User: The target is Cas2, a CRISPR-associated endoribonuclease from Bacillales. Its site takes in a helix, neighbouring strands and nearby loops, and the binder is an antibody Fv.

Target sequence: MSYRFMRVFIMFDLPVETKKQRRVYSKFRKRLTEEGFLMMQYSIYIKSVINKDAAKTTIANVNRYLPTEGQVRALVITEKQ

Starting heavy chain (HC) and light chain (LC): VH: QVQLQESGPGLVKPSETLSLTCTVSGFSVTDSELHWVRQAPGKGLEWLGVIYPKGAAVYNTPFTSRLTISVDTSKNQFSLKLSSVTAADTAVYYCARDIDDAFAHWGQGTLVTVSS VL: EIVLTQSPDFQSVTPKEKVTITCRASQSVGSKLHWYQQKPDQSPKLLIKHASTLNSGIPSRFSGSGSGTDFTLTINSLEAEDAATYYCQQTAEMPYTFGQGTKLEIK

Computed backbone of the complex, before any changes:
């Protein structure tokens, strides 16, 4: 009947005042894109996954390459097809 | 022996920030996904969010703008900050350890009252 | 989000009787449904994980069953120390949610 999937939102606020900070910012964004996230807004990336276990795996991967400064937040929202 | 223990001020004024720490022993904060749950007096349990070992955090949607969960590996602690509190944030706050989706270990809980 | 509705809200029970508590999910949670016991002034205690698996150290008088949307916690021979509030919890999708609770009292 209905098909459900989940979207993982990654929202971040990273410092960009120094050259090093801007490079960290760019690398994080590139890594999200390489991992299959799409940009929704400059600091908001999304990825669709099939269920909660896939969402946890996705977040665990992001967790491995988190920047050391700033904040990275995640939301997991269930969607209907 | 696994233990979790919440600590922090029991009284917080409205509009200020509620800040709690969970101290963990018997395992490392890097070994588990760790959760915050709260329970208003006489009410049920409300999941607030989870933190992953290196600091990725997933939040319950209504709390996304006010809640920060963080981890301090060197102290084997993780913490909660909830900004702009109101009386509706009065609750017992629990930290909990996730093992295979089940919350197998809980702290004893700490009551935080938001009052003038 | 997934709403869990427990029944009954409250039950007064005599020792040695069989007690059944139900939990109904607003949409399928598969087997990702867990049961907790909370005694007054204590933290929740995990009883049953994944619908039917008894947690280590929990007496065998407790059992769980169900899948999908309808779940049952059973206490086969109630003991006095079982007076508590019981909660179901789903972890099939975030946000994780709990049922409203079922309070058991000893009569």

How do they meet?

Model: All structures and outcomes here are computed, so experiments might show something different. Numbering runs sequentially along each chain and follows no antibody scheme.

HC CDR-H2 lies against target I59, A60 and N63 on the helix and pairs with the target strand at A74, while the HC framework reaches target R73. HC CDR-H3 faces target K52 and K56. The LC contacts include target R4, K52, D53, V76 and T78. Each variant is compared with the parent sequence, meaning the best design up to that point.

User: What's the binding outcome of HC E33L together with LC S28H?

Model: A predicted improvement, so both substitutions enter the parent sequence. HC E33 forms a salt bridge with target K56, whereas leucine only grazes it. LC position 28 goes from a faint contact with target R4 to a backbone hydrogen bond. LC E93 also shifts from target M6 onto R4, which LC Q27 leaves. This variant alone cannot show which substitution matters.

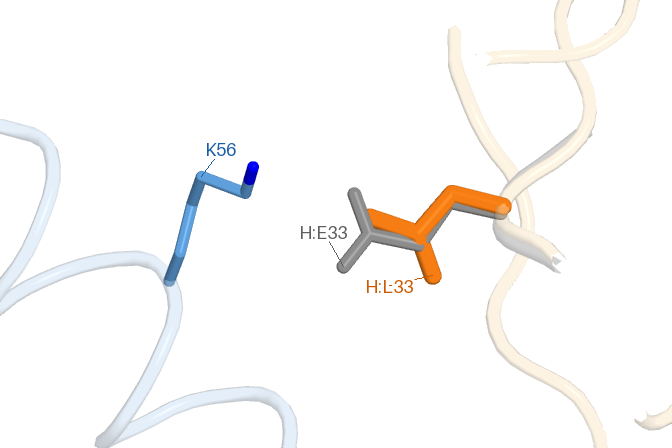
HC E33L beside target K56, with the old side chain gray, the new one orange and target residues blue. Only one of the repeated predictions is pictured each time, with dashes for its possible hydrogen bonds; the description keeps to bonds found in a majority of the models.

User: We are deciding which designs to keep, so should the LC H28S variant bind worse than the parent sequence?

Model: No, it is predicted to bind about the same, and LC H28 stays. Serine keeps the backbone hydrogen bond to target R4, while LC Q27 returns to R4 and LC E93 to target M6. This variant is the starting design plus HC E33L alone, so the leucine probably accounts for the earlier gain, despite removing a salt bridge.

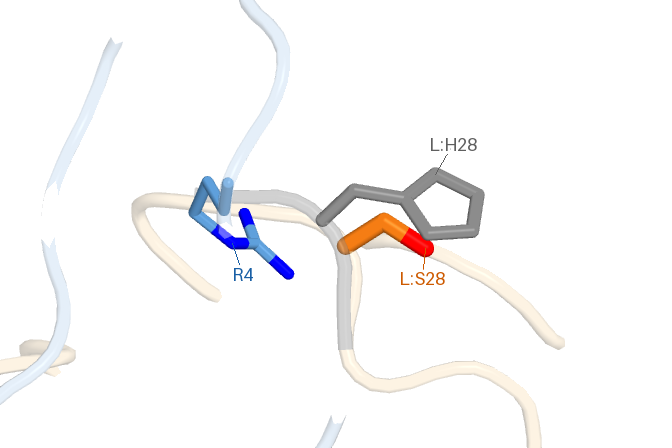
LC H28S beside target R4.

User: Consider HC Y52M. Does it raise, lower or preserve binding?

Model: It lowers predicted binding sharply. HC Y52, in CDR-H2, rests against target I59, A60 and N63. Methionine reaches the same residues and adds target K56, while LC E93 loses its packing against target R4. A broad, rigid ring may suit this helix face better than a flexible chain, even one that reaches further along it.

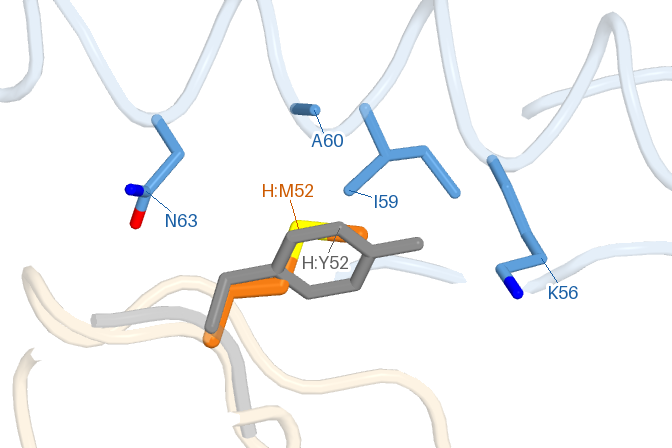
HC Y52M with target K56, I59, A60 and N63.

User: Were the binder to carry HC Y59D, how would it fare?

Model: Likely on par with the parent sequence, by prediction, so tyrosine stays. HC Y59, in CDR-H2, lies against target R73 and shares a main-chain hydrogen bond with target A74. Aspartate trades these for a salt bridge with R73, and HC V58 comes off target I59. That bridge may offset the losses, along with new hydrogen bonds from HC K54 to the backbone of target R64 and from LC Y96 to target K52.

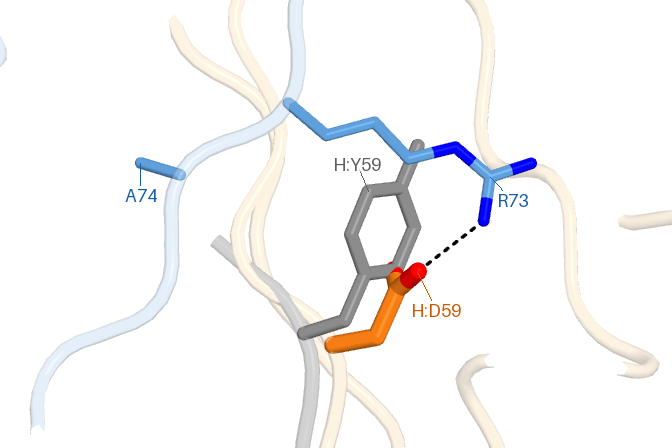
HC Y59D with target R73 and A74.

User: Is the binder worse after LC E93S and LC Y96F?

Model: Yes, it is predicted to bind far worse. In CDR-L3, LC E93 forms a salt bridge with target R4 and a hydrogen bond with target T78, and LC Y96 leans on target K52. The variant cannot be placed reliably, so its contacts are unknown. Losing the charge, the tyrosine hydroxyl or both could be responsible.

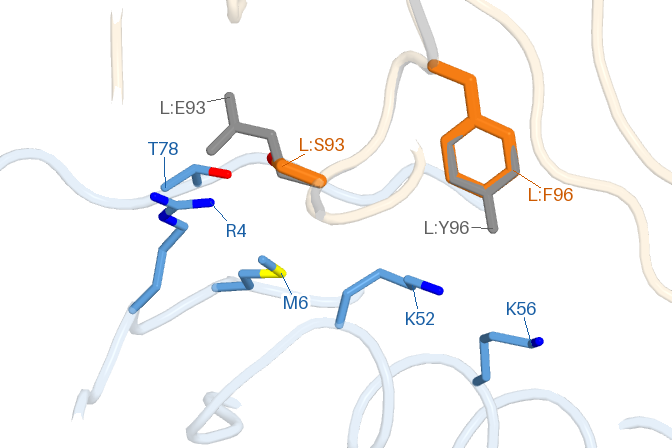
LC E93S and Y96F laid onto the parent's pose, with target R4, M6, K52, K56 and T78.

User: What's the binding outcome of HC G55T?

Model: A large predicted reduction. HC G55 makes a backbone hydrogen bond to target N63, and no trustworthy bound arrangement emerges with threonine. Glycine takes little room and allows backbone angles that a branched residue resists, and CDR-H2 may need either property here.

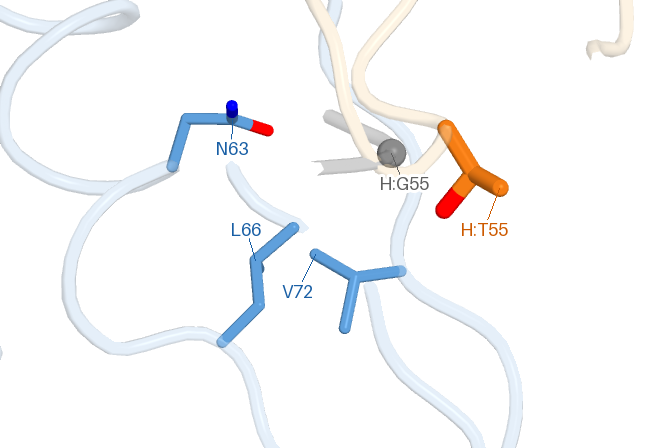
HC G55T with target N63, L66 and V72.

User: Should we expect the HC L33W variant to bind worse than the parent sequence?

Model: Yes, far worse in the predictions. Tryptophan at this CDR-H1 position presses on target K56 and I59, where leucine hardly meets K56. CDR-H2 contacts then change: HC Y52 stops packing against target I59 and N63, and HC K54 loses its backbone hydrogen bond to N63. HC Y52 gains such a bond and HC A56 reaches target V72 and R73, apparently without compensating. The bulky ring probably crowds its neighbours.

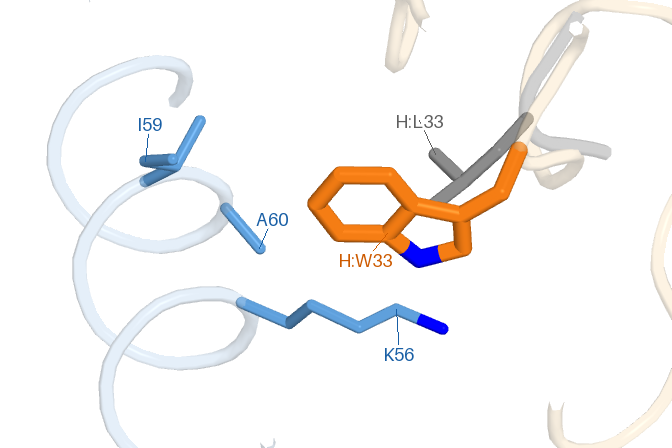
HC L33W with target K56, I59 and A60.

User: Consider HC Y59W. Does it raise, lower or preserve binding?

Model: It lowers modelled binding. Tryptophan still lies against target R73, but the main-chain bond to target A74 goes, as does HC V58's contact with target I59. HC K54 gains a contact with target R64, and HC D98 a salt bridge with target K56. Aspartate at HC 59 suffers the same losses yet holds level, perhaps because it pairs directly with R73's charge.

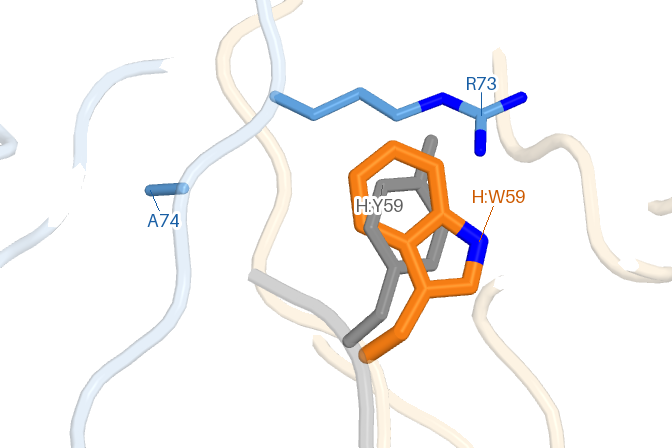
HC Y59W with target R73 and A74.

User: Were the binder to carry LC A92V, how would it fare?

Model: It is expected to fare far worse than the parent sequence. LC A92, in CDR-L3, only brushes target R4, M6 and K52, and the valine variant has no dependable placement. Light contact need not mean spare room: a branched side chain may disturb the loop between LC T91 and E93, which both engage the target.

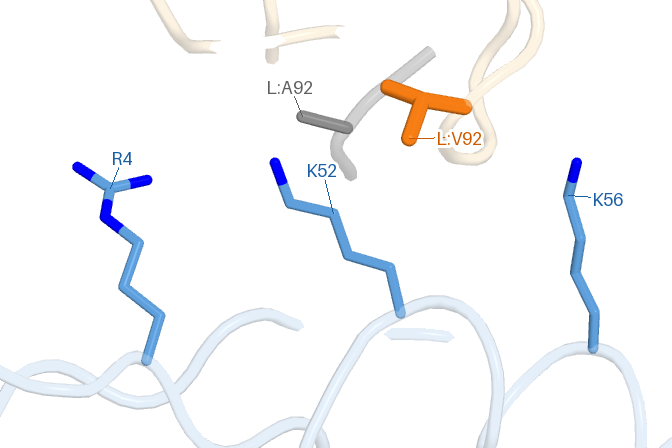
LC A92V with target R4, K52 and K56.

User: Is the binder worse after LC A92D?

Model: Yes, its computed binding is far worse. Target R4 and K52 offer positive charge near the alanine, yet how the aspartate variant would sit is uncertain. Both a nonpolar and an acidic replacement do badly, which suggests that small size matters here.

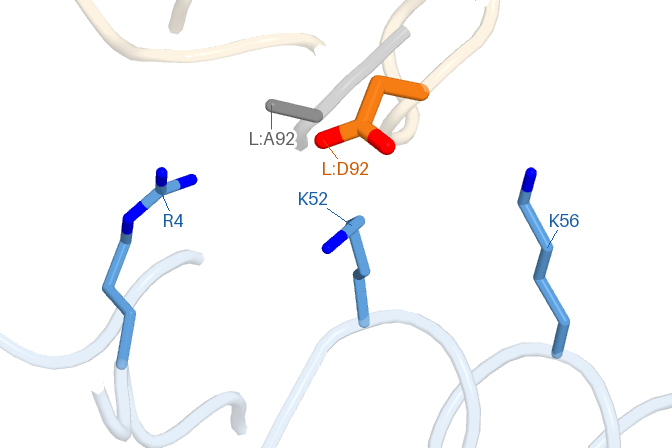
LC A92D with target R4, K52 and K56.

User: What's the binding outcome of LC M94Y?

Model: A predicted reduction. LC M94, in CDR-L3, sits against target V76. Tyrosine keeps that contact and adds target K52, to which LC Y96 also gains a hydrogen bond. These contacts do not explain the decline.

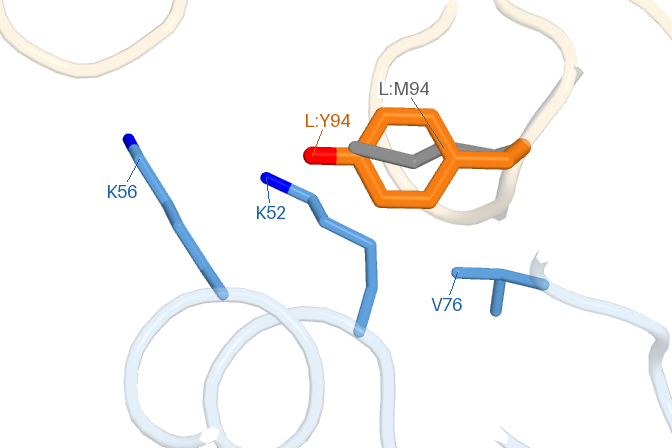
LC M94Y with target K52, K56 and V76.

User: For deciding what to keep, should the variant with HC Y52F and HC Y59W bind worse than the parent sequence?

Model: Yes, it is predicted to bind worse. Phenylalanine preserves the packing against target I59, A60 and N63. Tryptophan again keeps target R73 but loses the bond to target A74. HC V58 leaves I59, and HC L67 and T68 lose their hydrogen bonds to R73. HC Y59W is already unfavorable alone, so phenylalanine may cost little, though its own effect is not isolated.

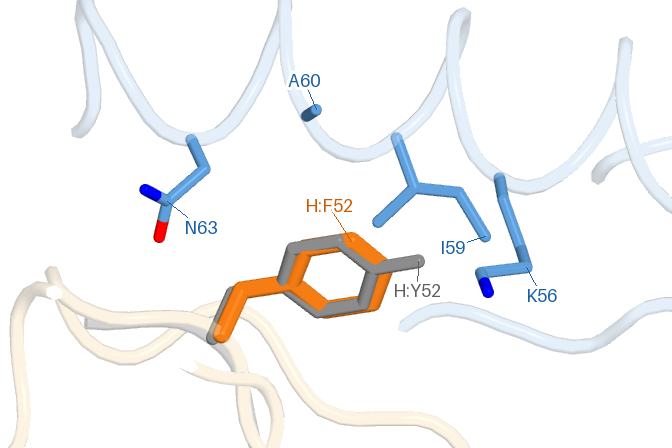
HC Y52F with target K56, I59, A60 and N63.

User: Consider HC D98E. Does it raise, lower or preserve binding?

Model: It raises predicted binding and joins the parent sequence. HC D98, in CDR-H3, scarcely reaches target K56, while glutamate forms a salt bridge with it. The charge is unchanged, so the likely benefit is the extra methylene, which brings the carboxylate within reach of the lysine.

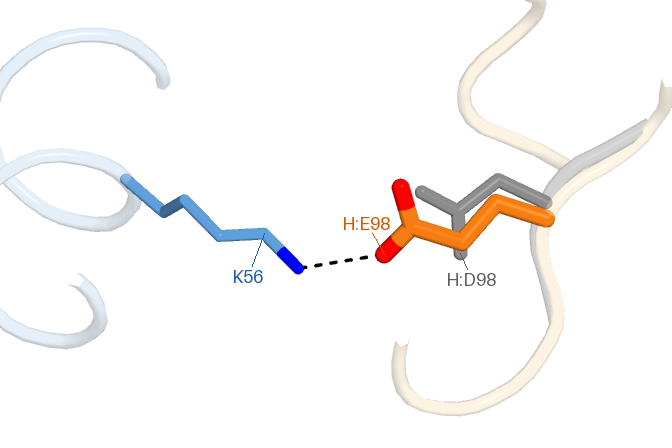
HC D98E beside target K56.

User: Were the binder to carry HC K54Q, how would it fare?

Model: Likely worse than the parent sequence, as modelled. Glutamine keeps this CDR-H2 position's packing and backbone bond with target N63, and adds a further hydrogen bond to it. Elsewhere, LC Q27 replaces LC E93 in packing against target R4. The local contacts give no clear reason for the drop.

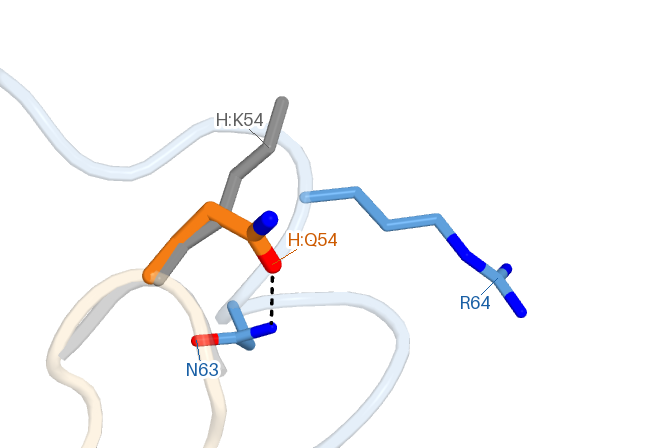
HC K54Q with target N63 and R64.

User: Is the binder worse after HC Y52E and LC H28E?

Model: Yes, it is expected to bind far worse. The parent's HC Y52 covers target I59, A60 and N63, and LC H28 bonds to target R4, but the variant's structure is too uncertain for contacts to be assigned. Replacing the ring with a charge beside nonpolar residues is a plausible cause, although LC H28E could contribute.

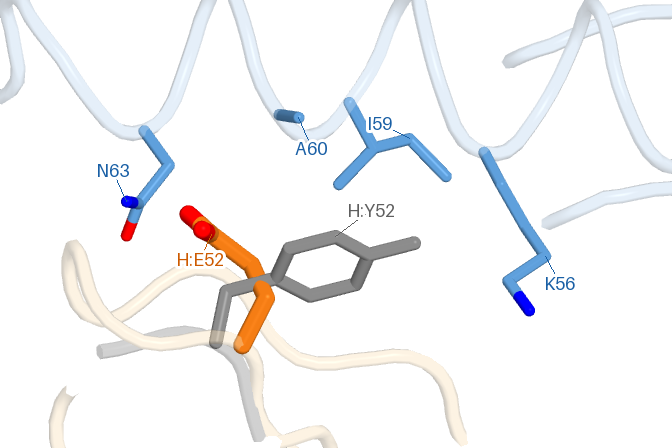
HC Y52E laid onto the parent's pose, with target K56, I59, A60 and N63.

User: What's the binding outcome of HC A56L?

Model: A predicted improvement, carried into the parent sequence. HC A56, in CDR-H2, touches target N63 and L66. Leucine retains those contacts and the backbone hydrogen bond to N63, and extends to target I59, V62, V72, R73 and A74. It appears to fill a largely hydrophobic groove between helix and strand that alanine leaves open.

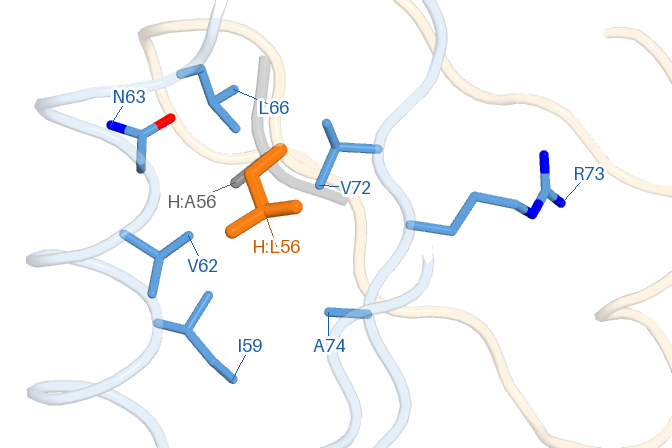
HC A56L with target I59, V62, N63, L66, V72, R73 and A74.

User: Should the variant with HC Y52R and LC T91I bind worse than the parent sequence?

Model: Yes, far worse by prediction. In the parent, HC Y52 lies on the target helix and LC T91, in CDR-L3, makes a backbone hydrogen bond to target K52. The variant yields no reliable complex. Arginine may be a poor stand-in for the ring, and isoleucine may disturb its loop, but their effects cannot be separated.

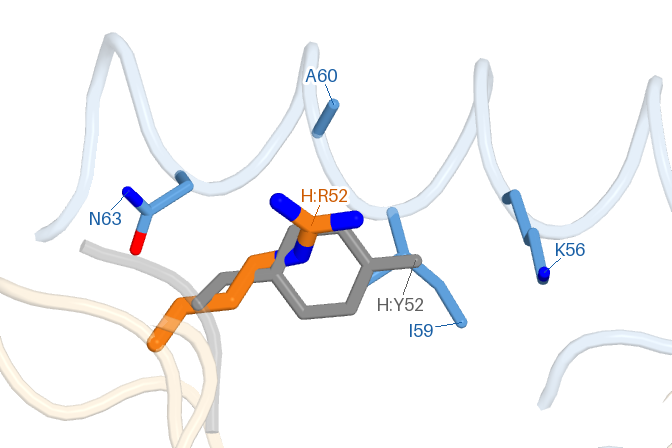
HC Y52R laid onto the parent's pose, with target K56, I59, A60 and N63.

User: Which design is best overall?

Model: The one carrying HC E33L, HC A56L, HC D98E and LC S28H. It is predicted to bind far better than the starting design, and its interface is modelled with confidence.

Its sequence: VH: QVQLQESGPGLVKPSETLSLTCTVSGFSVTDSLLHWVRQAPGKGLEWLGVIYPKGLAVYNTPFTSRLTISVDTSKNQFSLKLSSVTAADTAVYYCAREIDDAFAHWGQGTLVTVSS VL: EIVLTQSPDFQSVTPKEKVTITCRASQHVGSKLHWYQQKPDQSPKLLIKHASTLNSGIPSRFSGSGSGTDFTLTINSLEAEDAATYYCQQTAEMPYTFGQGTKLEIK

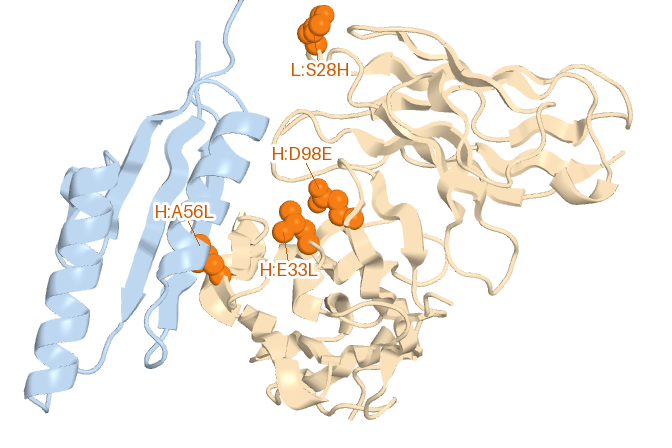
The whole final complex, with the target pale blue, the binder pale orange and the side chains that differ from the start as orange spheres.

User: What does this target want from a binder?

Model: The predictions favor a CDR-H2 that fits closely between the target's helix and strand. That means an aromatic ring at HC 52 over target I59, A60 and N63, leucine at HC 56 in the hydrophobic groove, glycine at HC 55 and lysine over glutamine at HC 54. Beside target R73, HC 59 accepts tyrosine or aspartate.

They also favor acids that reach the target's basic residues: HC E98 for K56, with HC D101 modelled against K52 and K56, and LC E93 against R4. Charge pairing is not always preferred, since leucine outranks glutamate at HC 33. CDR-L3 does best with alanine at LC 92 and methionine at LC 94. LC T91, E93 and Y96 are prudent to keep, though each is changed only alongside another substitution, while LC 28 takes serine or histidine.

The predictions disfavor tryptophan at HC 33 or 59, larger side chains at HC 55 or LC 92, and loss of the ring at HC 52. Added contacts alone do not make a better design against this target.